# Design review: a nanobody against a Chitinophaga DUF2185 protein

The target is a DUF2185 domain-containing protein from Chitinophaga, and the sequence used may be just one domain of it.

Target sequence: MNKKFKLSAKEIVDLIPPMGGALATDKITVDGMKIGYMYREKPINELDSGWRFFEGDEGQEYTNNTKNSGVYNVNTIANYDPTIIPYLLMPIGTKMERIPGTNRFKEVFD

The binder is a 113-residue nanobody (VHH), numbered sequentially along its chain rather than by an antibody scheme.

Starting design: QVQLQESGGGLVQPGGSLRLSCAASGTTLTRYLQGWYRQAPGKERELVASIAILDLTAYAESVEGRFTISRDNVKNTLYLQMNSLKPEDTAMYYCRDLNLQSWGQGTQVTVSS

Structure prediction before any mutation:
């Protein structure tokens, strides 16, 4: 990896027990932006939590390029933005947007 | 080994209040993500409220503003304060820690006139 992550492995502490992997865009892990959109989908395997994390202003071209994202332990993403932690128990199918300027998210429905 | 036991349910009139308790042993609450779930007859369990490290909280939309989750690390106890209760809050209530694989007995909350 030639990405310059905002947090090193030494800076990651245990904020939650092991919960599996998640997808996050580089807006979070490289650019250091807060999570503004997240959803939980059916895990692809037993190692996947189903969580997908975004800053919220990624365009479709950005998100379609897999080089702009990575797979991380959920705990790693929690270190980048601890405000997601109380929502991690939400079920598969949950979609959430940050209420701007707050540490809270609201559920979004199709 | 973490064990959680629910109490504090009962029969209450609409608009009333109840405080649920969940006694924990074998863990330090400040390191775990905990939550309250409920299950009405014929429905799936749903998360009602959660509390995380740094006292970050989240609530189901249906209970926001009426329910408050908290914990007392000295007593090793998780709480759910339920105000302005409605008939649709009738359910079996369960507490859970993220690490637990099993559910306890729960505590029944019944809201009826």
């Amino acid at each position: 990896m030639n990405k310059k992550f905002k947090l090193s492995a030494k800076e990651i502490v245990d904020l939650i027990p092991p919960m599996g992997g998640a997808l996050a865009t580089d807006k979070i892990t490289v650019d250091g932006m807060k999570i503004g959109y997240m959803y939980r989908e059916k895990p692809i395997n037993e190692l996947d939590s189903g969580w997908r994390f975004f800053e919220g202003d990624e365009g479709q071209e950005y998100t379609n390029n897999t080089k702009n994202s990575g797979v991380y332990n959920v705990n790693t993403i929690a270190n980048y933005d601890p405000t997601i932690i109380p929502y991690l128990l939400m079920p598969i199918g949950t979609k959430m947007e940050r209420i701007p300027g707050t540490n809270r998210f609201k559920e979004v429905f199709d | 080994q973490v064990q959680l036991q629910e109490s504090g349910g009962g029969l209450v009139q609409p608009g009333g209040s109840l405080r649920l308790s969940c006694a924990a042993s074998g863990t330090t609450l400040t390191r775990y993500l905990q939550g309250w779930y409920r299950q009405a007859p014929g429905k799936e369990r749903e998360l009602v409220a959660s509390i995380a490290i740094l006292d970050l909280t989240a609530y189901a939309e249906s209970v926001e503003g009426r329910f408050t989750i908290s914990r007392d690390n000295v007593k090793n106890t998780l709480y759910l304060q339920m105000n302005s209760l409605k008939p649709e809050d009738t359910a079996m209530y369960y507490c859970r820690d993220l690490n637990l694989q099993s559910w306890g007995q729960g505590t029944q909350v019944t809201v009826s006139s």

The site is largely hydrophobic. The target's helical P82, I85, P86 and Y87 lead into loop residues L89 and M90, with a second loop, D14 to P17, alongside and N103, R104 and E107 at the margin.

In the starting design, the binder's Y32, I53, L98 and N99 meet the target's L15–P17 stretch, while its L33, L47, A52, L56 and A58 cover the patch from P82 to M90. Binder S50 hydrogen-bonds to the backbone of target P86, and framework E64 forms a salt bridge with target R104.

All structures and changes in binding described here are computed, not measured. Each step mutates the current lead, the best design up to that point, and is compared with it.

## Step 1: Y32L

The Y32L variant is predicted to bind more strongly than the starting design. In CDR1, tyrosine rests against target P17 alone, whereas leucine reaches L15, I16 and P17, and binder L98 picks up target M19. A compact, branched side chain probably fits this nonpolar loop better than a flat ring. Y32L is carried forward.

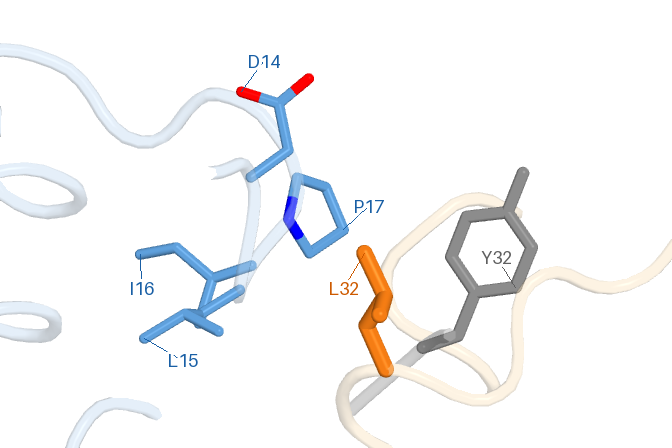
Y32L beside target D14, L15, I16 and P17, with the old side chain gray, the new one orange and the target's residues blue. Here and below, any dashes link polar atoms that lie close in one sampled model; the description keeps to bonds found in a majority of the models.

## Step 2: L33P/I53V/N99L

L33P/I53V/N99L yields a binder expected to grip far less firmly than the current lead, with no reliable placement on the target. In the lead, L33 touches target I85 and L89, I53 touches L15 and I85, and N99 touches P17. Proline constrains the backbone and valine shortens a hydrophobic contact, but their effects cannot be separated from that of N99L.

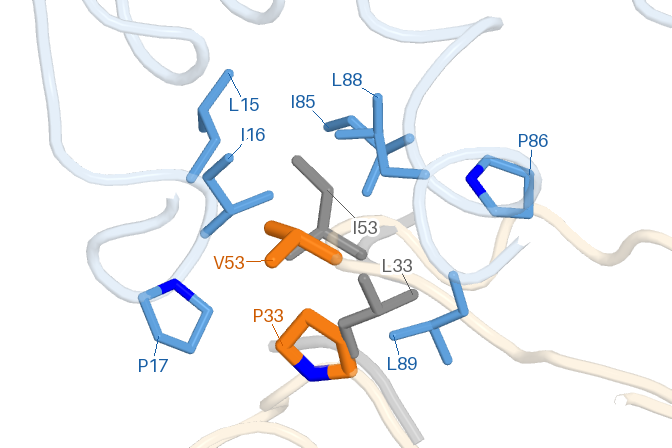
L33P and I53V, with the variant laid onto the earlier design's pose, near target L15, I85 and L89.

## Step 3: S50N/T57V/Y59D

For S50N/T57V/Y59D, the computed call is much worse, and the complex cannot be modelled with confidence. All three sit in CDR2, where T57 only grazes target P86 and Y87, and Y59 grazes M90. S50 holds the hydrogen bond to target P86, so crowding by the larger asparagine is one plausible cause.

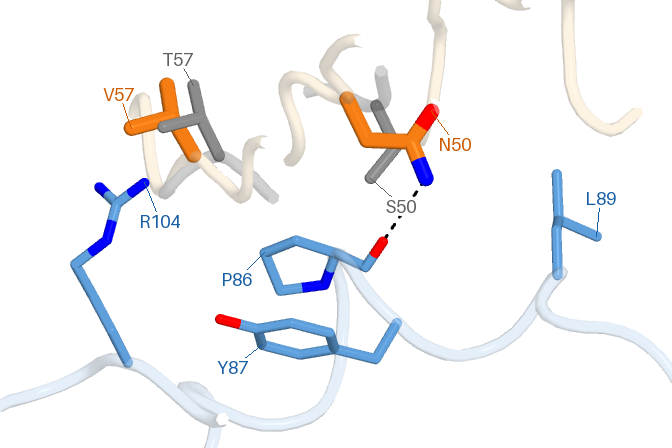
S50N and T57V near target P86, Y87, L89 and R104.

## Step 4: S50Q/A58L/L98I

With S50Q/A58L/L98I, predicted binding drops sharply, and no dependable pose emerges. Two small side chains lying against target P86 are enlarged, which may leave too little room. Isoleucine also shifts the branching of the CDR3 residue that covers target P17, M19 and L89. Any of the three could contribute.

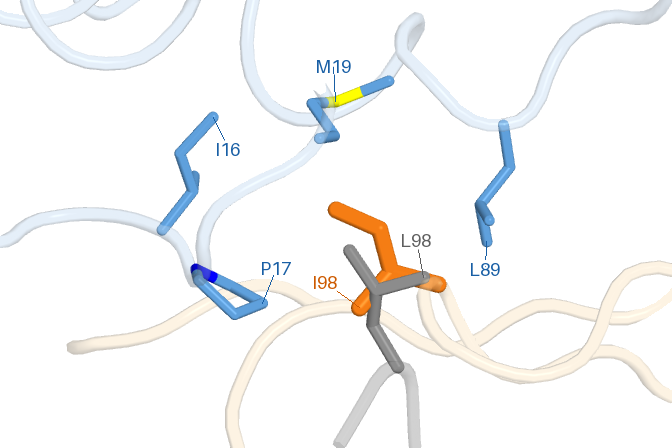
L98I among target I16, P17, M19 and L89.

## Step 5: L54I

L54I is predicted to lower affinity. In CDR2, L54 has no consistent target contact, and isoleucine merely brushes target P82. Meanwhile, binder I53 loses target I85 and binder L98 loses M19. Branching close to the backbone may unsettle the loop, making the cost indirect.

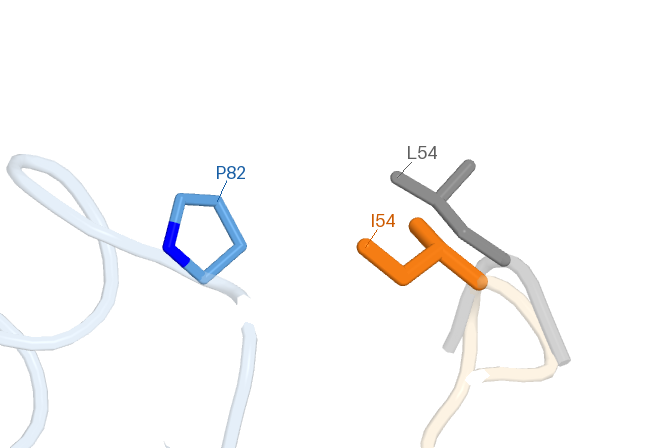
L54I next to target P82.

## Step 6: L32T/S50T/N99D

Given L32T/S50T/N99D, the model expects diminished binding. T50 preserves the hydrogen bond to target P86, and D99 still meets P17. T32 keeps target L15 and I16 but gives up P17, and binder L98 loses M19. Thinner hydrophobic cover of this loop could explain the decline, as could the new charge at binder position 99.

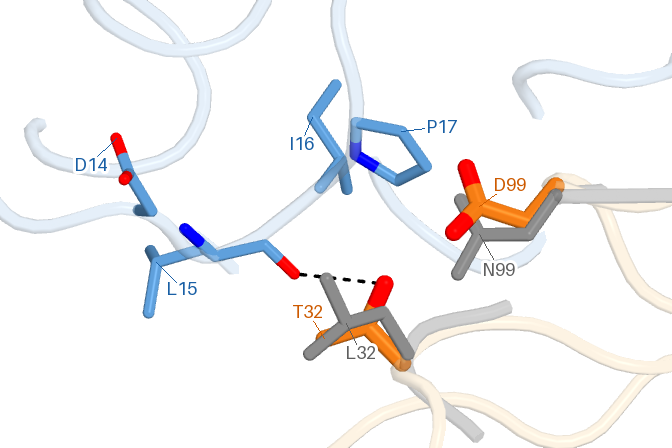
L32T and N99D along target D14, L15, I16 and P17.

## Step 7: T30S/T57G/A58Y

The T30S/T57G/A58Y variant has stronger modelled binding than the current lead. Y58 keeps alanine's contacts with target P86 and Y87 and extends to M90. S30 now skims target P17, and G57 only skims P86. Elsewhere, binder Y37 gains a hydrogen bond to the backbone of target L89 and binder L54 settles against P82, although I53 loses target I85.

The broader coverage may account for the gain, but no single mutation can be credited. All three are carried forward.

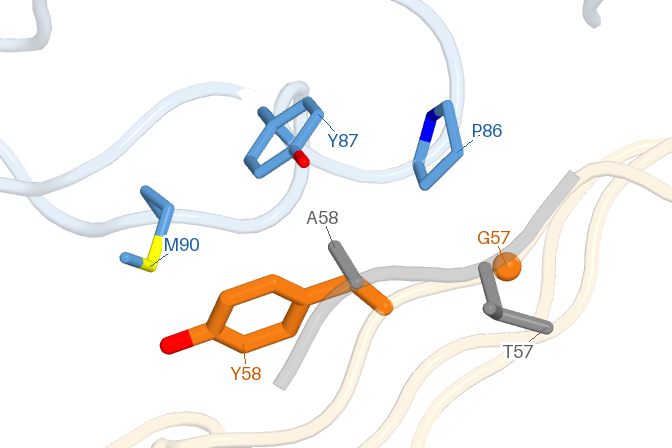
A58Y and T57G facing target P86, Y87 and M90.

## Step 8: L32K/Q34M/Y58A

L32K/Q34M/Y58A gives a binder predicted to hold the target much less firmly. K32 loses leucine's contacts with target L15, I16 and P17, consistent with a charge being ill suited to that surface. A58 no longer reaches target M90, while M34, like glutamine, hardly meets L89.

The binder also loses the Y37 hydrogen bond, the I53 contact with target L15 and the L54 contact with P82. Its E61 comes close to the similarly charged target E107.

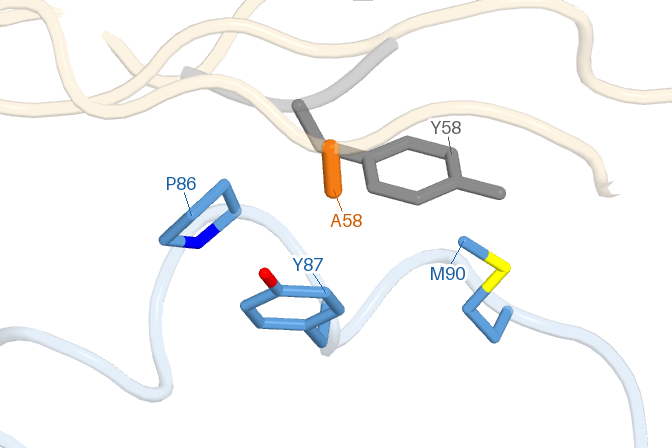
Y58A opposite target P86, Y87 and M90.

## Step 9: L98E

The predicted verdict on L98E is worse. Glutamate still lies against target P17, M19 and L89, and the only contact lost is between binder L54 and target P82. Placing a carboxylate among nonpolar residues may carry a cost in this lead, though the contacts do not settle the matter.

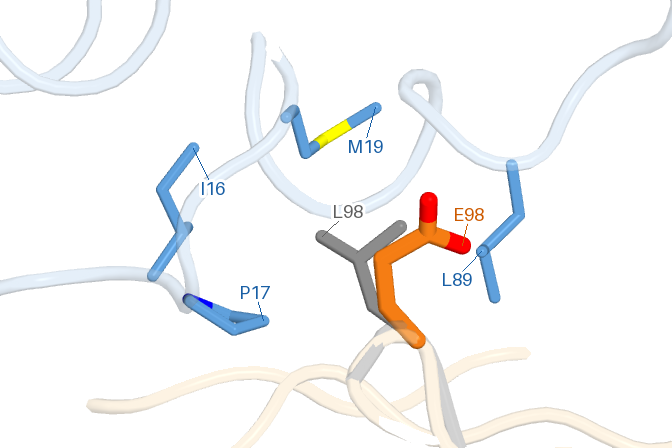
L98E among target I16, P17, M19 and L89.

## Step 10: I53K/L98D/Q101K

With I53K/L98D/Q101K, computed binding falls steeply. K53 leaves target L15 and only grazes D14. D98 gives up target M19 and L89 and scarcely reaches P17. Binder position 101 stays clear of the target either way. Losing two hydrophobic contact residues together is the likeliest explanation.

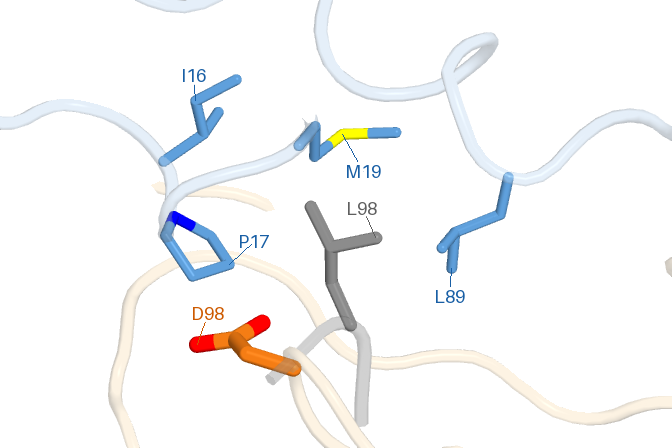
L98D near target I16, P17, M19 and L89.

## Step 11: L33G/S50A/L54A

L33G/S50A/L54A is predicted to be strongly affinity-lowering, leaving no trustworthy pose. Glycine removes the side chain that meets target I85 and L89, A50 lacks the hydroxyl to bond with P86, and A54 shortens the residue touching P82. Each loss could matter, and their shares are unknown.

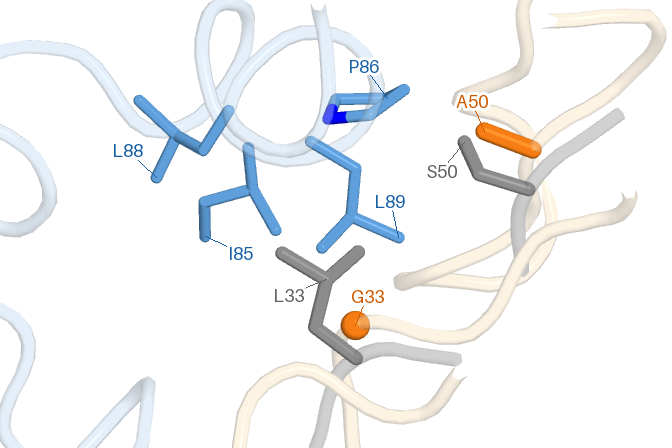
L33G and S50A beside target I85, P86 and L89.

## Step 12: N99Y

Given N99Y, binding is expected to weaken. This CDR3 position lies against target P17 with either side chain. The ring adds bulk without finding a new partner, but the contacts offer no clear reason for the decline.

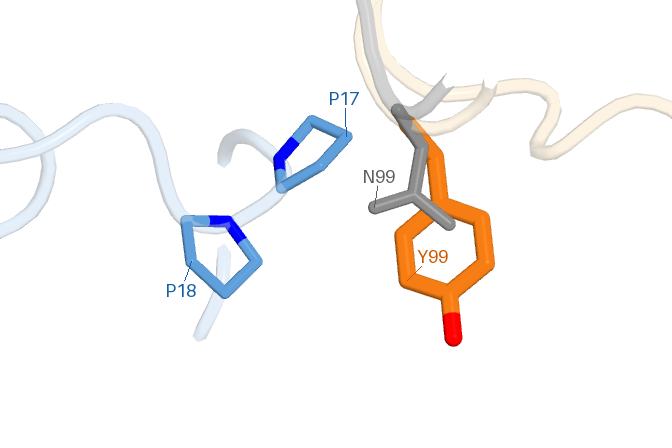
N99Y beside target P17 and P18.

## Step 13: G35L/A52G/R96N

The G35L/A52G/R96N variant is modelled as binding far more weakly than the current lead, and its position on the target is uncertain. G35 sits just within reach of target L89, so leucine may crowd that spot. A52G removes a methyl group that meets target I85. R96 makes no lasting target contact, so any effect there is probably indirect.

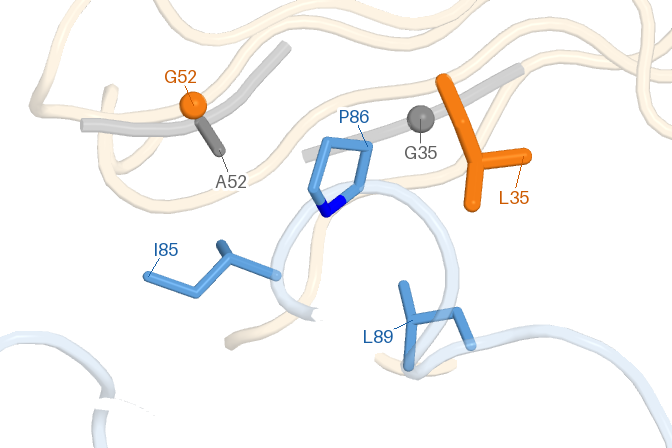
G35L and A52G near target I85, P86 and L89.

## Step 14: L29F/S30N/Y58A

L29F/S30N/Y58A produces a binder with a much looser predicted grip. In CDR1, position 29 stays off the target and position 30 still only skims target P17. A58 loses target M90, the binder's Y37 hydrogen bond disappears, and its L54 and L56 both leave target P82. The CDR2 face seems less well seated, though the CDR1 mutations may share responsibility.

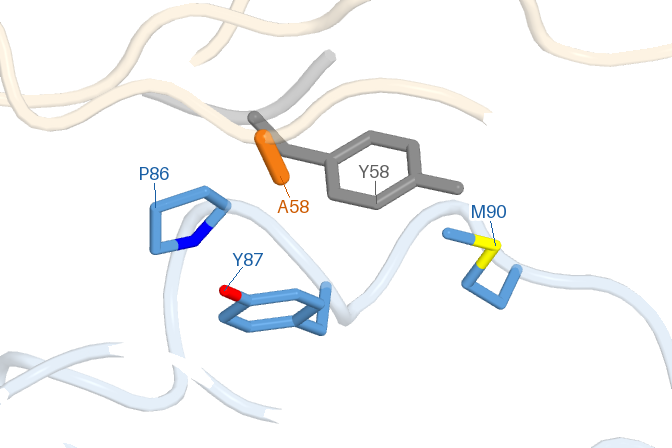
Y58A alongside target P86, Y87 and M90.

## Step 15: N99L

For N99L, the computed call is far worse. Leucine touches target P17 just as asparagine does, so the contacts do not explain the drop. Since tyrosine also loses ground, the small polar asparagine may help CDR3 keep its shape.

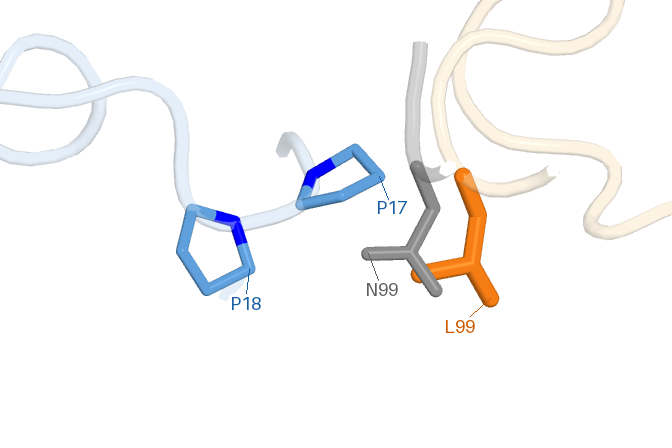
N99L beside target P17 and P18.

## Step 16: G57T/Y58A/L98E

With G57T/Y58A/L98E, predicted binding goes up. T57 lightly touches target P86 and Y87, A58 keeps both but loses M90, and E98 keeps P17 and L89 but loses M19. Binder I53 regains target I85. However, binder L32 loses target I16 and P17, the Y37 hydrogen bond goes, and binder E61 approaches target E107.

These contacts do not readily explain an improvement. L98E is unfavorable alone, and Y58A appears in two much poorer variants, so context evidently matters. Restoring the original T57/A58 pair may seat CDR2 in a way that accommodates E98. All three mutations are carried forward.

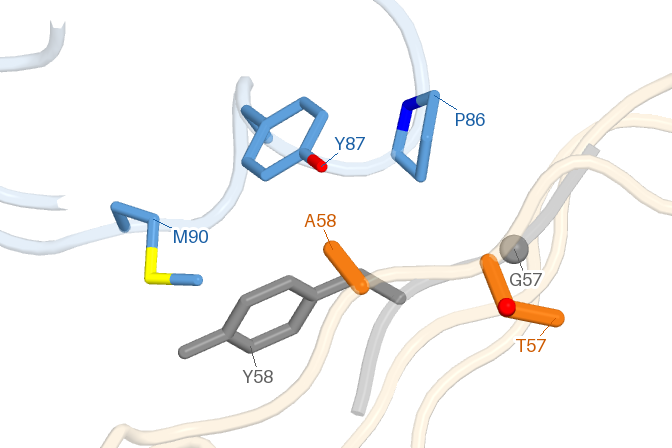
Y58A and G57T facing target P86, Y87 and M90.

## Step 17: Q34L

Q34L is predicted to leave affinity about the same. Neither side chain at this CDR1 position makes steady contact with the target. Binder L32 recovers target I16 and P17 while binder E98 loses P17, changes that may offset each other. The mutation is not adopted.

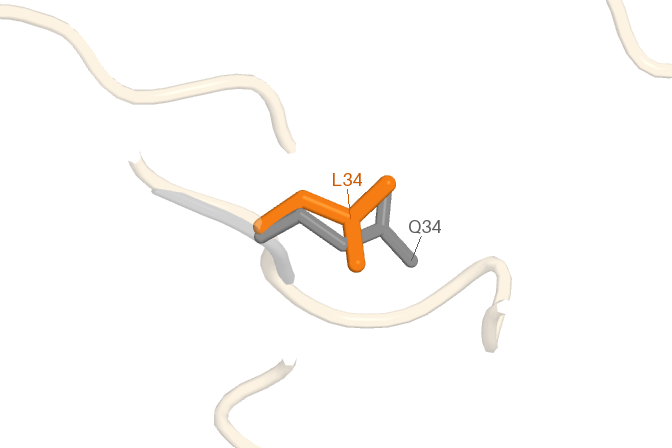
Q34L, with no target residue close enough to be drawn.

## The resulting design

The best design is the one from step 16, which differs from the start by T30S/Y32L/L98E. It is predicted to bind far better than the starting design, with moderate confidence in the modelled interface.

Final sequence: QVQLQESGGGLVQPGGSLRLSCAASGTTLSRLLQGWYRQAPGKERELVASIAILDLTAYAESVEGRFTISRDNVKNTLYLQMNSLKPEDTAMYYCRDENLQSWGQGTQVTVSS

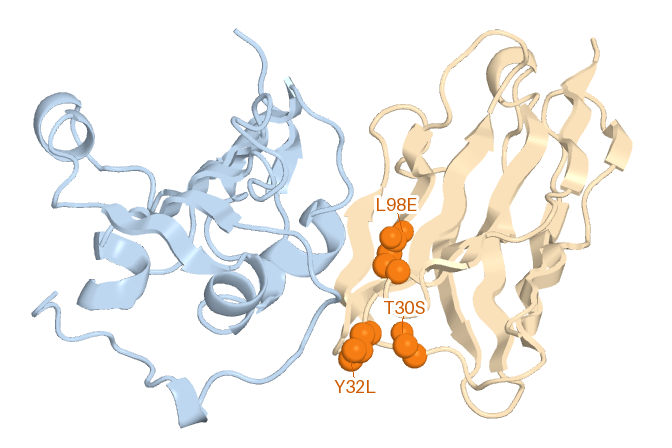
The whole final complex, with the target pale blue, the binder pale orange and the side chains that differ from the start as orange spheres.

## What this target wants from a binder

The predictions favor close hydrophobic cover of target L15 and the patch from P82 to M90. Binder L32 and I53 meet L15, while L33, L47, A52, L56 and A58 cover the patch. Leucine at 32 is the only gain traced to a single mutation. At binder position 50, a small hydroxyl side chain keeps the hydrogen bond to target P86, and variants without one lose a reliable pose, though always alongside other mutations.

Two binder positions depend on context. Position 58 appears in improved designs as tyrosine with G57 and as alanine with T57. Position 98 needs the reach to meet target P17 and L89, which leucine and glutamate both have, but glutamate is favored only together with T57/A58.

The predictions argue against leucine or tyrosine in place of binder N99, and against isoleucine at 54. Evidence from combined mutations also cautions against lysine at 32 or 53, aspartate at 98, proline or glycine at 33, and bulk at 35. The like-charge approach between binder E61 and target E107 remains in the final design, and relieving it is untested.